# An antibody Fv against a YdhG-like domain

The target was a bacterial YdhG-like domain-containing protein. The site considered here was a largely helical surface with adjoining loops, and the binder was an antibody Fv.

Target sequence: MIDEKVDQLLQELQITNPERYELVQAARNAIYSVVPNATERVMYGGFMFSGDAQFCGVFAYREHVSVEFGRGCDLPDPRGVLEGSGKLRRHIRLVSIADITGKFLEQYVDAAYRNSKLT

Starting Fv: VH: EVQLVESGAEVKKPGSSVKVSCKASGGSFSHVAISWVRQAPGQGLEWMGRILPTYGTTLYAQKFQGRVTITADESTSTAYMELSSLRSEDTAVYYCARRNLLSGGYALDYWGQGTTVTVSS VL: QSALTQPASVSGSLGQSVTISCTGTSSNIGAYGVVSWYQQHPGKAPNLMIYDNKRASGVSNRFSGSKSGNTASLTISGLQAEDEADYYCSSLDYPFYLVFGGGTKLTVL

Folding the sequences together gives this model.
Amino acid sequence: MIDEKVDQLLQELQITNPERYELVQAARNAIYSVVPNATERVMYGGFMFSGDAQFCGVFAYREHVSVEFGRGCDLPDPRGVLEGSGKLRRHIRLVSIADITGKFLEQYVDAAYRNSKLT
Amino acid sequence: EVQLVESGAEVKKPGSSVKVSCKASGGSFSHVAISWVRQAPGQGLEWMGRILPTYGTTLYAQKFQGRVTITADESTSTAYMELSSLRSEDTAVYYCARRNLLSGGYALDYWGQGTTVTVSS
Amino acid sequence: QSALTQPASVSGSLGQSVTISCTGTSSNIGAYGVVSWYQQHPGKAPNLMIYDNKRASGVSNRFSGSKSGNTASLTISGLQAEDEADYYCSSLDYPFYLVFGGGTKLTVL
């Protein structure tokens, strides 16, 4: 289930930063692979994903993509890939498509989704 | 209409490898996953793994980790499954199946006709 | 053993209703809450019937799915001869592998 503004943001990104566009699309596909009925909306200049509650967001920057977890502090980090020093938020930094597997994105997204259902 | 057409039946010797192809027609590989599911004679369905063809990301069932390799070529809308170090218990029908990532839960909505692989000496 | 438990067989008479159960655990149905059902006639590929309690395109409204906790059910009302087939449930299983039930053979009497 995708908001019409999602397609608009993707089209803009495809033009302005094609390399980040491809990585965003790979990250989005990985998220949908574990949370198939997610709602996706444009918020804060990025792609926000919700089940019953928000569980992650995808943000494109010039040289990387960040997958953000609003309550990342509550996620187990057995692989040591979560970054961020804030109170609540953590993220996974992706610089290439290989990072999706190499940083276990699907495992962290699944954990964030399941955690969002506990509250 | 989406169709998945698999390559023909194979007869293989123990210790060899098999590579099965799965060509989609009537649709693209955008926002899909392609799974491989096998069924030994008289047995149930067993998921082997899947690929997100657009970006090449894979996930393999633990049982097949190290023996299975799933690849895809988005330009030809074709996925491949290679199973190595074949044994007699790998005799089965091998199905490819499509999942729409944007809808339908974890559902496999289109299936290939199946490829029979027989492993015998 | 499959991660999802189904009865090996069920039977019903023409025109009756049957229910096929699919029992998982907190690592699959309990965690993800989405179950799919497939019908397979002998010698044919499986065919999607139900996903997330919705009927697949072209599937008769005689087929319905439900779930509660770790258990999902497929109900077939108004049984017809063509309903005789094997039925499989499927779910994600933590940490997101796809799994199938062992299958249920439906016999129409």

Binder residues carry the prefix H: for the heavy chain or L: for the light chain and are numbered sequentially along each; target residues have no prefix. All structures and binding changes were predicted by computer, and none was measured at the bench. Each mutant was built from the running best, initially the starting Fv, and compared with it.

## CDR-H3 and the light-chain loops

The H:L102Y mutant, set against the starting Fv, was predicted to bind more weakly. The substitution exchanged an aliphatic side chain in CDR-H3 for a larger, phenolic one. Neither Fv could be placed reliably on the target, so no contact explained the loss, and the leucine stayed.

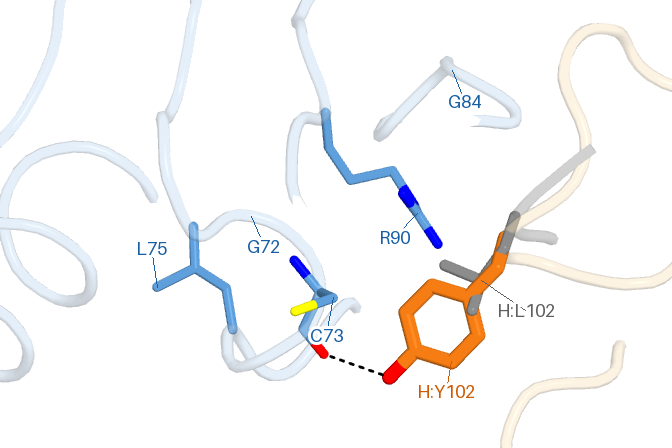
H:L102Y near target Gly72, Cys73, Leu75 and Arg90, with the old binder laid onto the new pose, the old side chain gray, the new one orange and target residues blue. Only one of the repeated predictions is pictured each time, with dashes for its possible hydrogen bonds; only those that persist from model to model count as bonds in the text.

Engineering in H:G105A + L:Y32F gave the target a looser predicted partner. The pair added a methyl group in CDR-H3 and removed a hydroxyl from CDR-L1. The binding mode remained uncertain, and neither substitution could be blamed individually. Both were set aside.

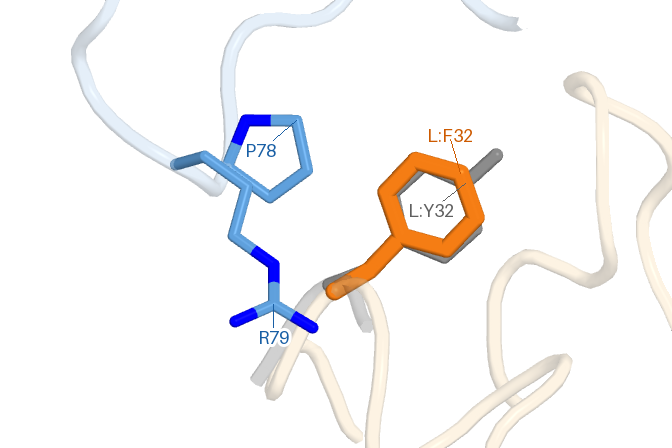
L:Y32F near target Pro78 and Arg79, with the old binder laid onto the new pose.

Next came H:L101G, which hurt modelled binding. Glycine removed a hydrophobic side chain from CDR-H3 and probably made the loop more flexible, but without a dependable pose before or after, the cause stayed open.

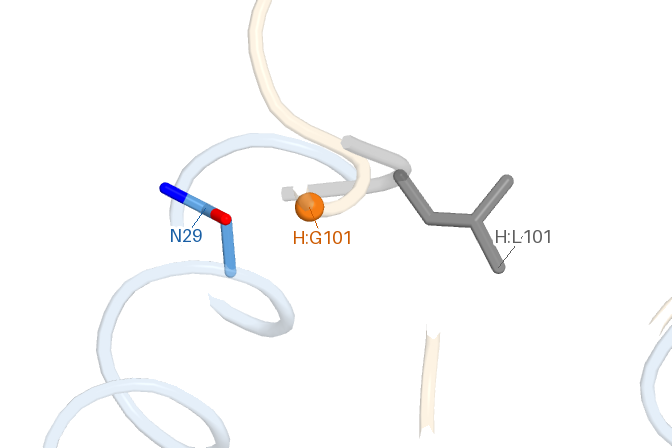
H:L101G near target Asn29, with the old binder laid onto the new pose.

With L:D52Y installed, the Fv was computed to be an inferior binder. An aromatic ring replaced a carboxylate in CDR-L2, again with no trustworthy contacts to interpret. The starting Fv remained the running best.

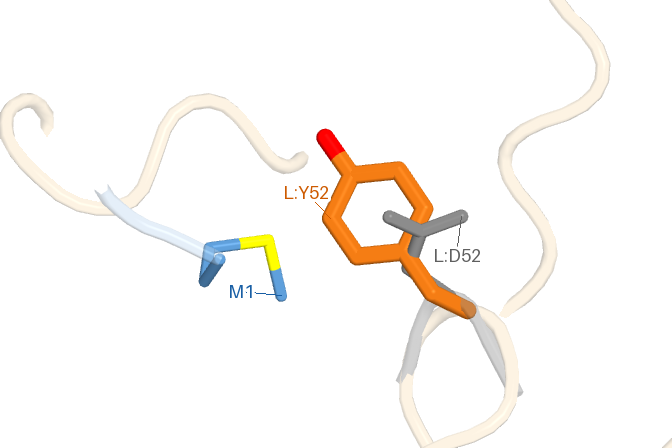
L:D52Y near target Met1, with the old binder laid onto the new pose.

## Around CDR-H1 and CDR-H2

Compared with the running best, the H:H31N mutant was predicted to bind more tightly. Whereas the histidine version had no well-defined position on the target, the new CDR-H1 asparagine formed a hydrogen bond to Asn29. A short, neutral amide, able both to donate and to accept, plausibly suited the matching amide on the target helix. This mutant became the running best.

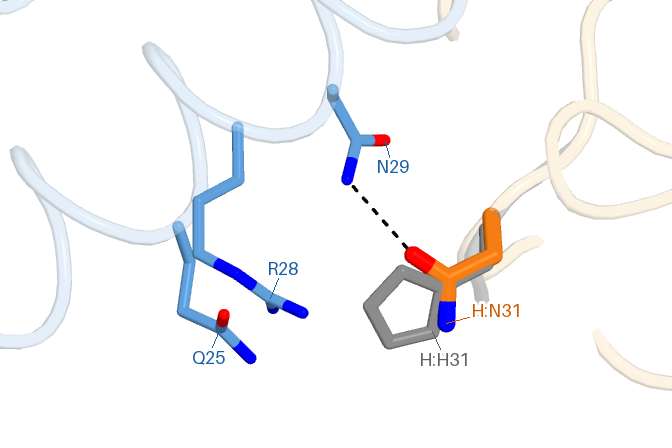
H:H31N beside target Gln25, Arg28 and Asn29.

Introducing H:N31R + H:L101R made the Fv a far looser partner in the prediction. Previously, H:Asn31 had bonded to Asn29 while H:Leu101 lay against Asn29, Tyr32 and Ser33; afterwards, no reliable pose remained. Two long cationic side chains may have fitted poorly on this uncharged patch next to Arg28, although their effects could not be separated. Neither was kept.

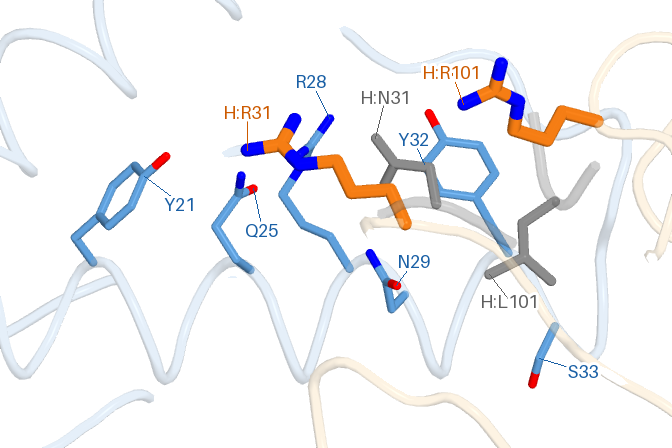
H:N31R + H:L101R near target Arg28, Asn29, Tyr32 and Ser33, with the mutant laid onto the earlier pose.

The next substitution, H:N31E, hurt predicted binding badly. The Fv again lost its defined placement, and the bond to Asn29 could no longer be assigned. Together with the histidine and arginine versions, this suggested a preference for a small, neutral, polar side chain. H:Asn31 stayed.

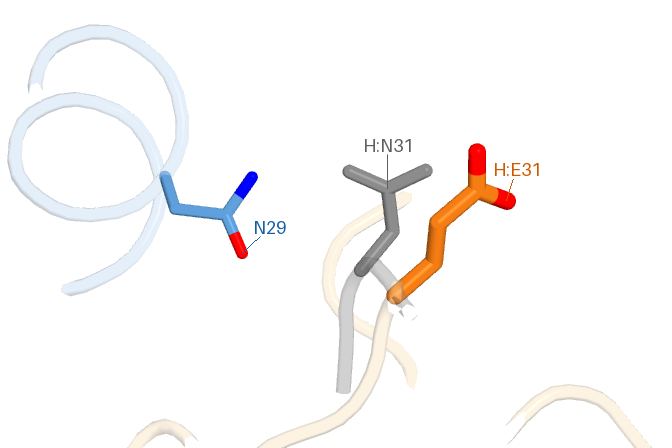
H:N31E near target Asn29, with the mutant laid onto the earlier pose.

With H:Y55Q in place, the Fv was expected to be a much poorer binder. The CDR-H2 tyrosine had rested against Gln25, Ala26, Asn29 and Ile97, whereas the glutamine mutant could not be positioned with confidence. A flexible amide probably failed to replace the ring's broad packing surface in this background, and the substitution was dropped.

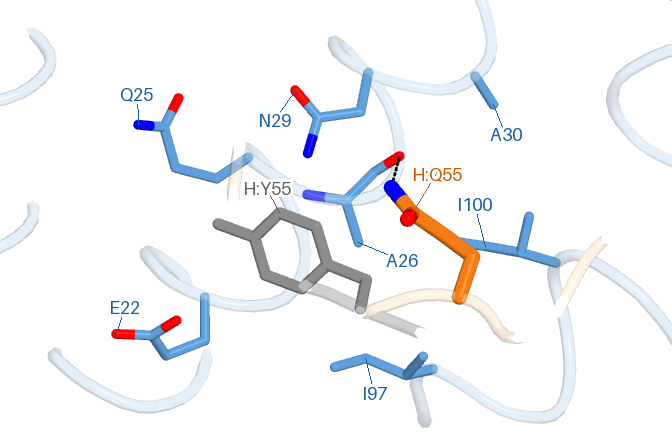
H:Y55Q among target Gln25, Ala26, Asn29 and Ile97.

## CDR-H3 and its heavy-chain neighbours

Against the running best, H:G105H gave tighter computed binding and was carried forward. The CDR-H3 glycine had grazed Pro36 and Asn37, and the histidine only brushed Pro36. Elsewhere, H:Tyr55 traded packing against Gln25 for Ala30. The direct contacts did not explain the gain, which may have reflected a change in loop conformation.

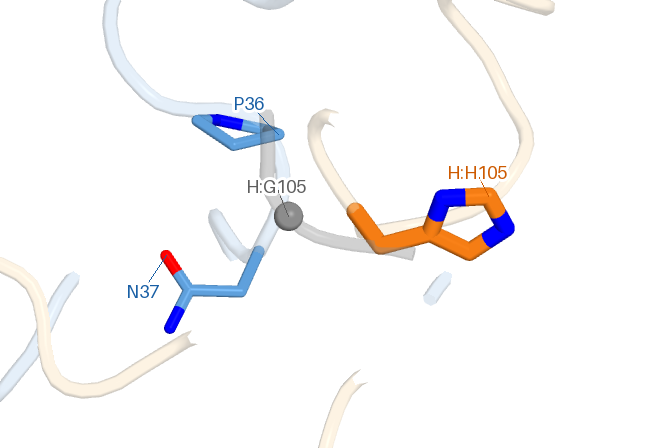
H:G105H beside target Pro36 and Asn37.

Engineered into this background, H:L102Y offered the target a tighter predicted partner and was retained. Leucine had contacted Ile2 and Tyr32; tyrosine kept both and also reached Arg28 and Asn29. The same substitution had been unfavorable in the starting Fv, so the larger ring presumably helped only once the loop was seated against this helix.

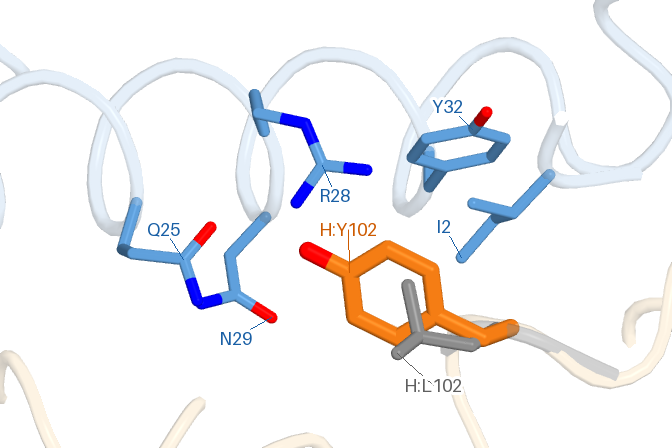
H:L102Y among target Ile2, Arg28, Asn29 and Tyr32.

Then came H:Y55N + H:Y106F, which helped modelled binding and joined the running best. H:Tyr55 had packed against Ala26, Asn29 and Ile97, whereas asparagine made only light contact with Ala26, Ile97, Ile100 and Thr101. In CDR-H3, the marginal contact of H:Tyr106 with Pro36 became firmer with phenylalanine, a nonpolar ring suited to proline. Neither substitution could be credited alone, but position 55 evidently did not always require an aromatic residue.

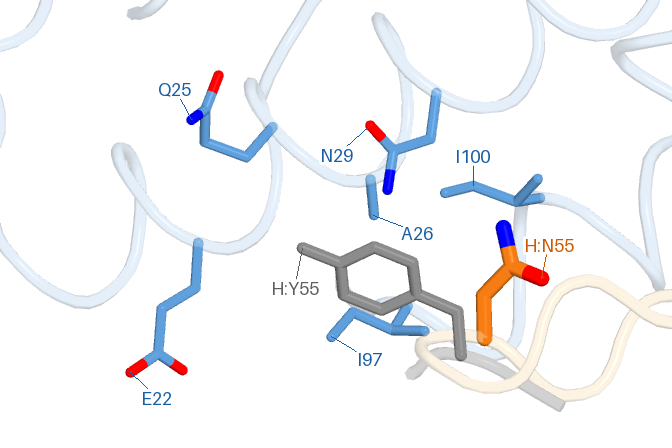
H:Y55N among target Ala26, Asn29, Ile97 and Ile100.

With H:H105G installed, the Fv was predicted to be a far inferior binder. Histidine had merely skimmed Pro36, and the restored glycine even formed a backbone hydrogen bond to Asn37, so the contacts did not account for the loss. Both directions of this exchange favored histidine, perhaps through its effect on loop shape, and it stayed.

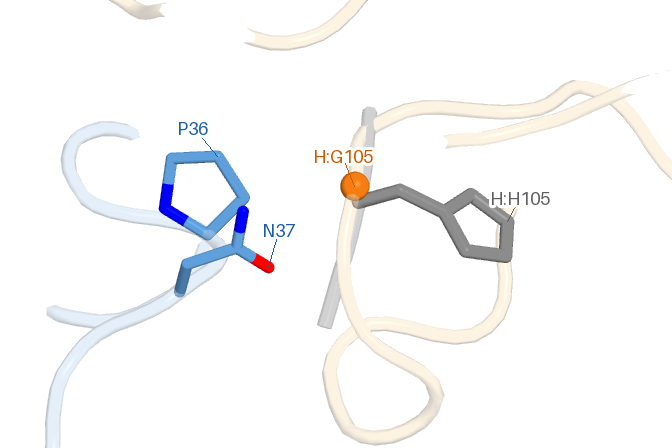
H:H105G beside target Pro36 and Asn37.

## The light- and heavy-chain contact patches

The L:Y32D mutant and the running best were predicted to bind about equally. In CDR-L1, the tyrosine's hydrogen bond to Asp110 gave way to a salt bridge between aspartate and Lys117. A backbone hydrogen bond appeared between L:Pro95 and Arg114, while one between L:Ala31 and Lys117 vanished, as did the packing of H:Tyr102 against Arg28. Gains and losses apparently cancelled, and the tyrosine was kept.

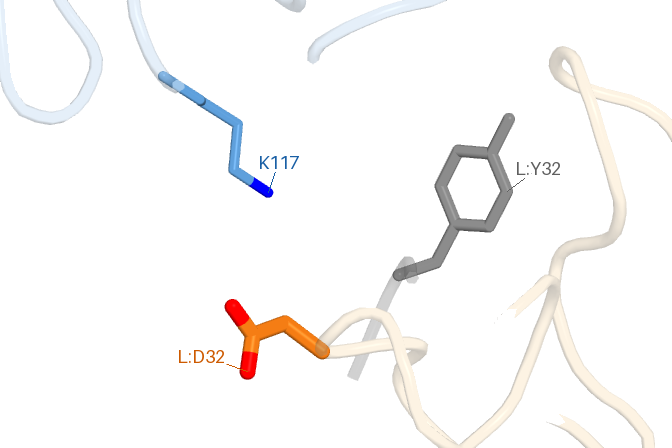
L:Y32D near target Lys117, with the old binder laid onto the new pose.

Building H:L101G into the running best left the target with a far looser modelled partner. The leucine had lain against Asn29 and Ser33, and without it the binding mode became uncertain. Glycine had now fared worse in two backgrounds, and arginine as part of a pair, suggesting that this position needed nonpolar bulk against the helix. The leucine remained.

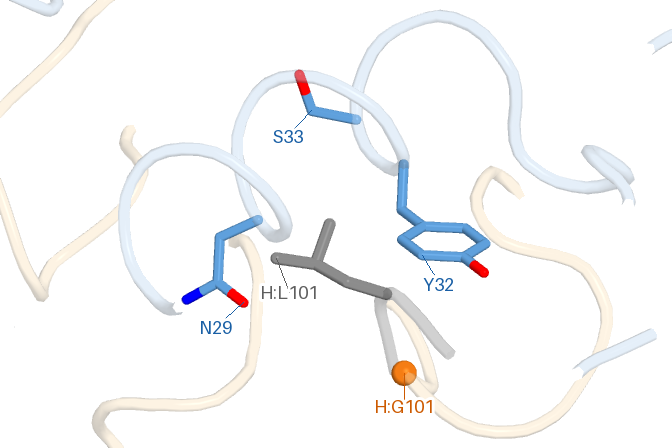
H:L101G near target Asn29, Tyr32 and Ser33, with the mutant laid onto the earlier pose.

The next pair, H:T54Y + H:F106S, greatly hurt predicted binding and was discarded. In CDR-H2, the threonine's hydrogen bond to Asn29 was replaced by tyrosine packing against Ala26 and Asn29. Serine scarcely reached Pro36, where phenylalanine had rested. The pose also shifted, and H:Thr57 lost its hydrogen bond to Thr101. Crowding at position 54, lost nonpolar surface at position 106, or both could have been responsible.

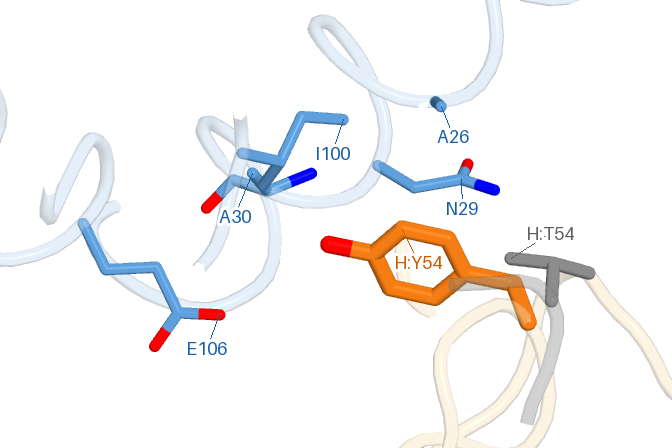
H:T54Y among target Ala26, Asn29, Ala30, Ile100 and Glu106.

With H:F106L + L:Y94F installed, the Fv was computed to be a superior binder and became the running best. Leucine met Pro36 more lightly than phenylalanine had, while the CDR-L3 ring lay against Arg114 with or without its hydroxyl. New packing appeared between H:Arg99 and Pro36 and between L:Tyr32 and Tyr113. Trimming the side chains may have let neighbouring residues settle closer, but neither substitution was tested alone.

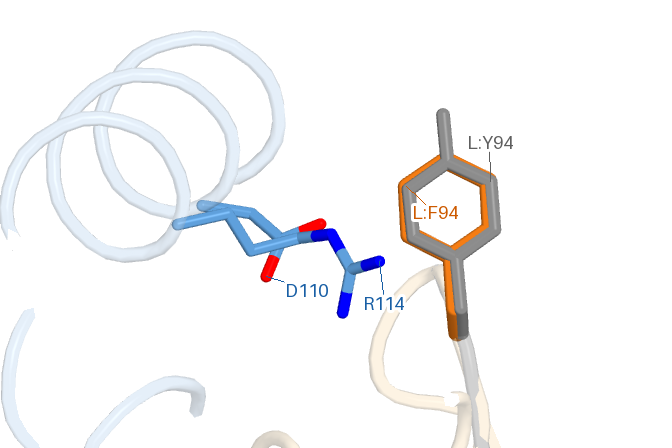
L:Y94F beside target Asp110 and Arg114.

## The interface as a whole

The best design overall carried H:H31N + H:Y55N + H:L102Y + H:G105H + H:Y106L + L:Y94F. It had a confidently modelled interface and was predicted to bind far better than the starting Fv.

Final Fv: VH: EVQLVESGAEVKKPGSSVKVSCKASGGSFSNVAISWVRQAPGQGLEWMGRILPTNGTTLYAQKFQGRVTITADESTSTAYMELSSLRSEDTAVYYCARRNLYSGHLALDYWGQGTTVTVSS VL: QSALTQPASVSGSLGQSVTISCTGTSSNIGAYGVVSWYQQHPGKAPNLMIYDNKRASGVSNRFSGSKSGNTASLTISGLQAEDEADYYCSSLDFPFYLVFGGGTKLTVL

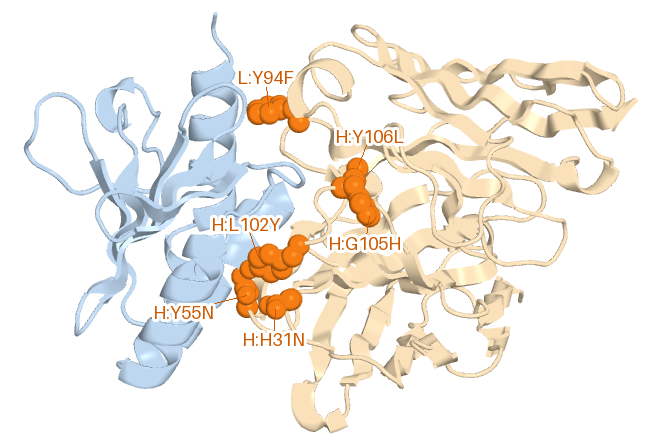
The whole final complex, with the target pale blue, the binder pale orange and side chains that differ from the start as orange spheres.

CDR-H3 lay along the target helix bearing Asn29. H:Leu101 covered Asn29, Tyr32 and Ser33, while H:Tyr102 packed against Arg28, Asn29 and Tyr32 and hydrogen-bonded to Asn29. H:Arg99 bonded to the backbone of Tyr32 and Ser33 and leaned on Pro36. From CDR-H2, H:Arg50 formed a hydrogen bond to Ser33 and a salt bridge with Glu106, H:Thr57 also bonded to Glu106, and H:Asn55 bonded to the backbone of Ala26.

In the light chain, L:Val34 and L:Leu92 met Pro36. L:Tyr32, L:Phe94 and L:Phe96 spread along the helical stretch from Glu106 to Arg114, and the backbone of L:Ala31 bonded to Tyr113 and Lys117.

For this target, the predictions favored leucine at H:101 and, once the Fv was seated, tyrosine at H:102. They preferred a small neutral amide at H:31 and histidine at H:105, although neither was among the main final contacts. Less directly, paired substitutions supported compact polar residues at H:54 and H:55, a nonpolar residue at H:106 and phenylalanine at L:94, while L:32 accepted tyrosine or aspartate. The predictions disfavored charge at H:31, glycine at H:101 or H:105, glutamine at H:55, and a bulky ring at H:54 combined with serine at H:106.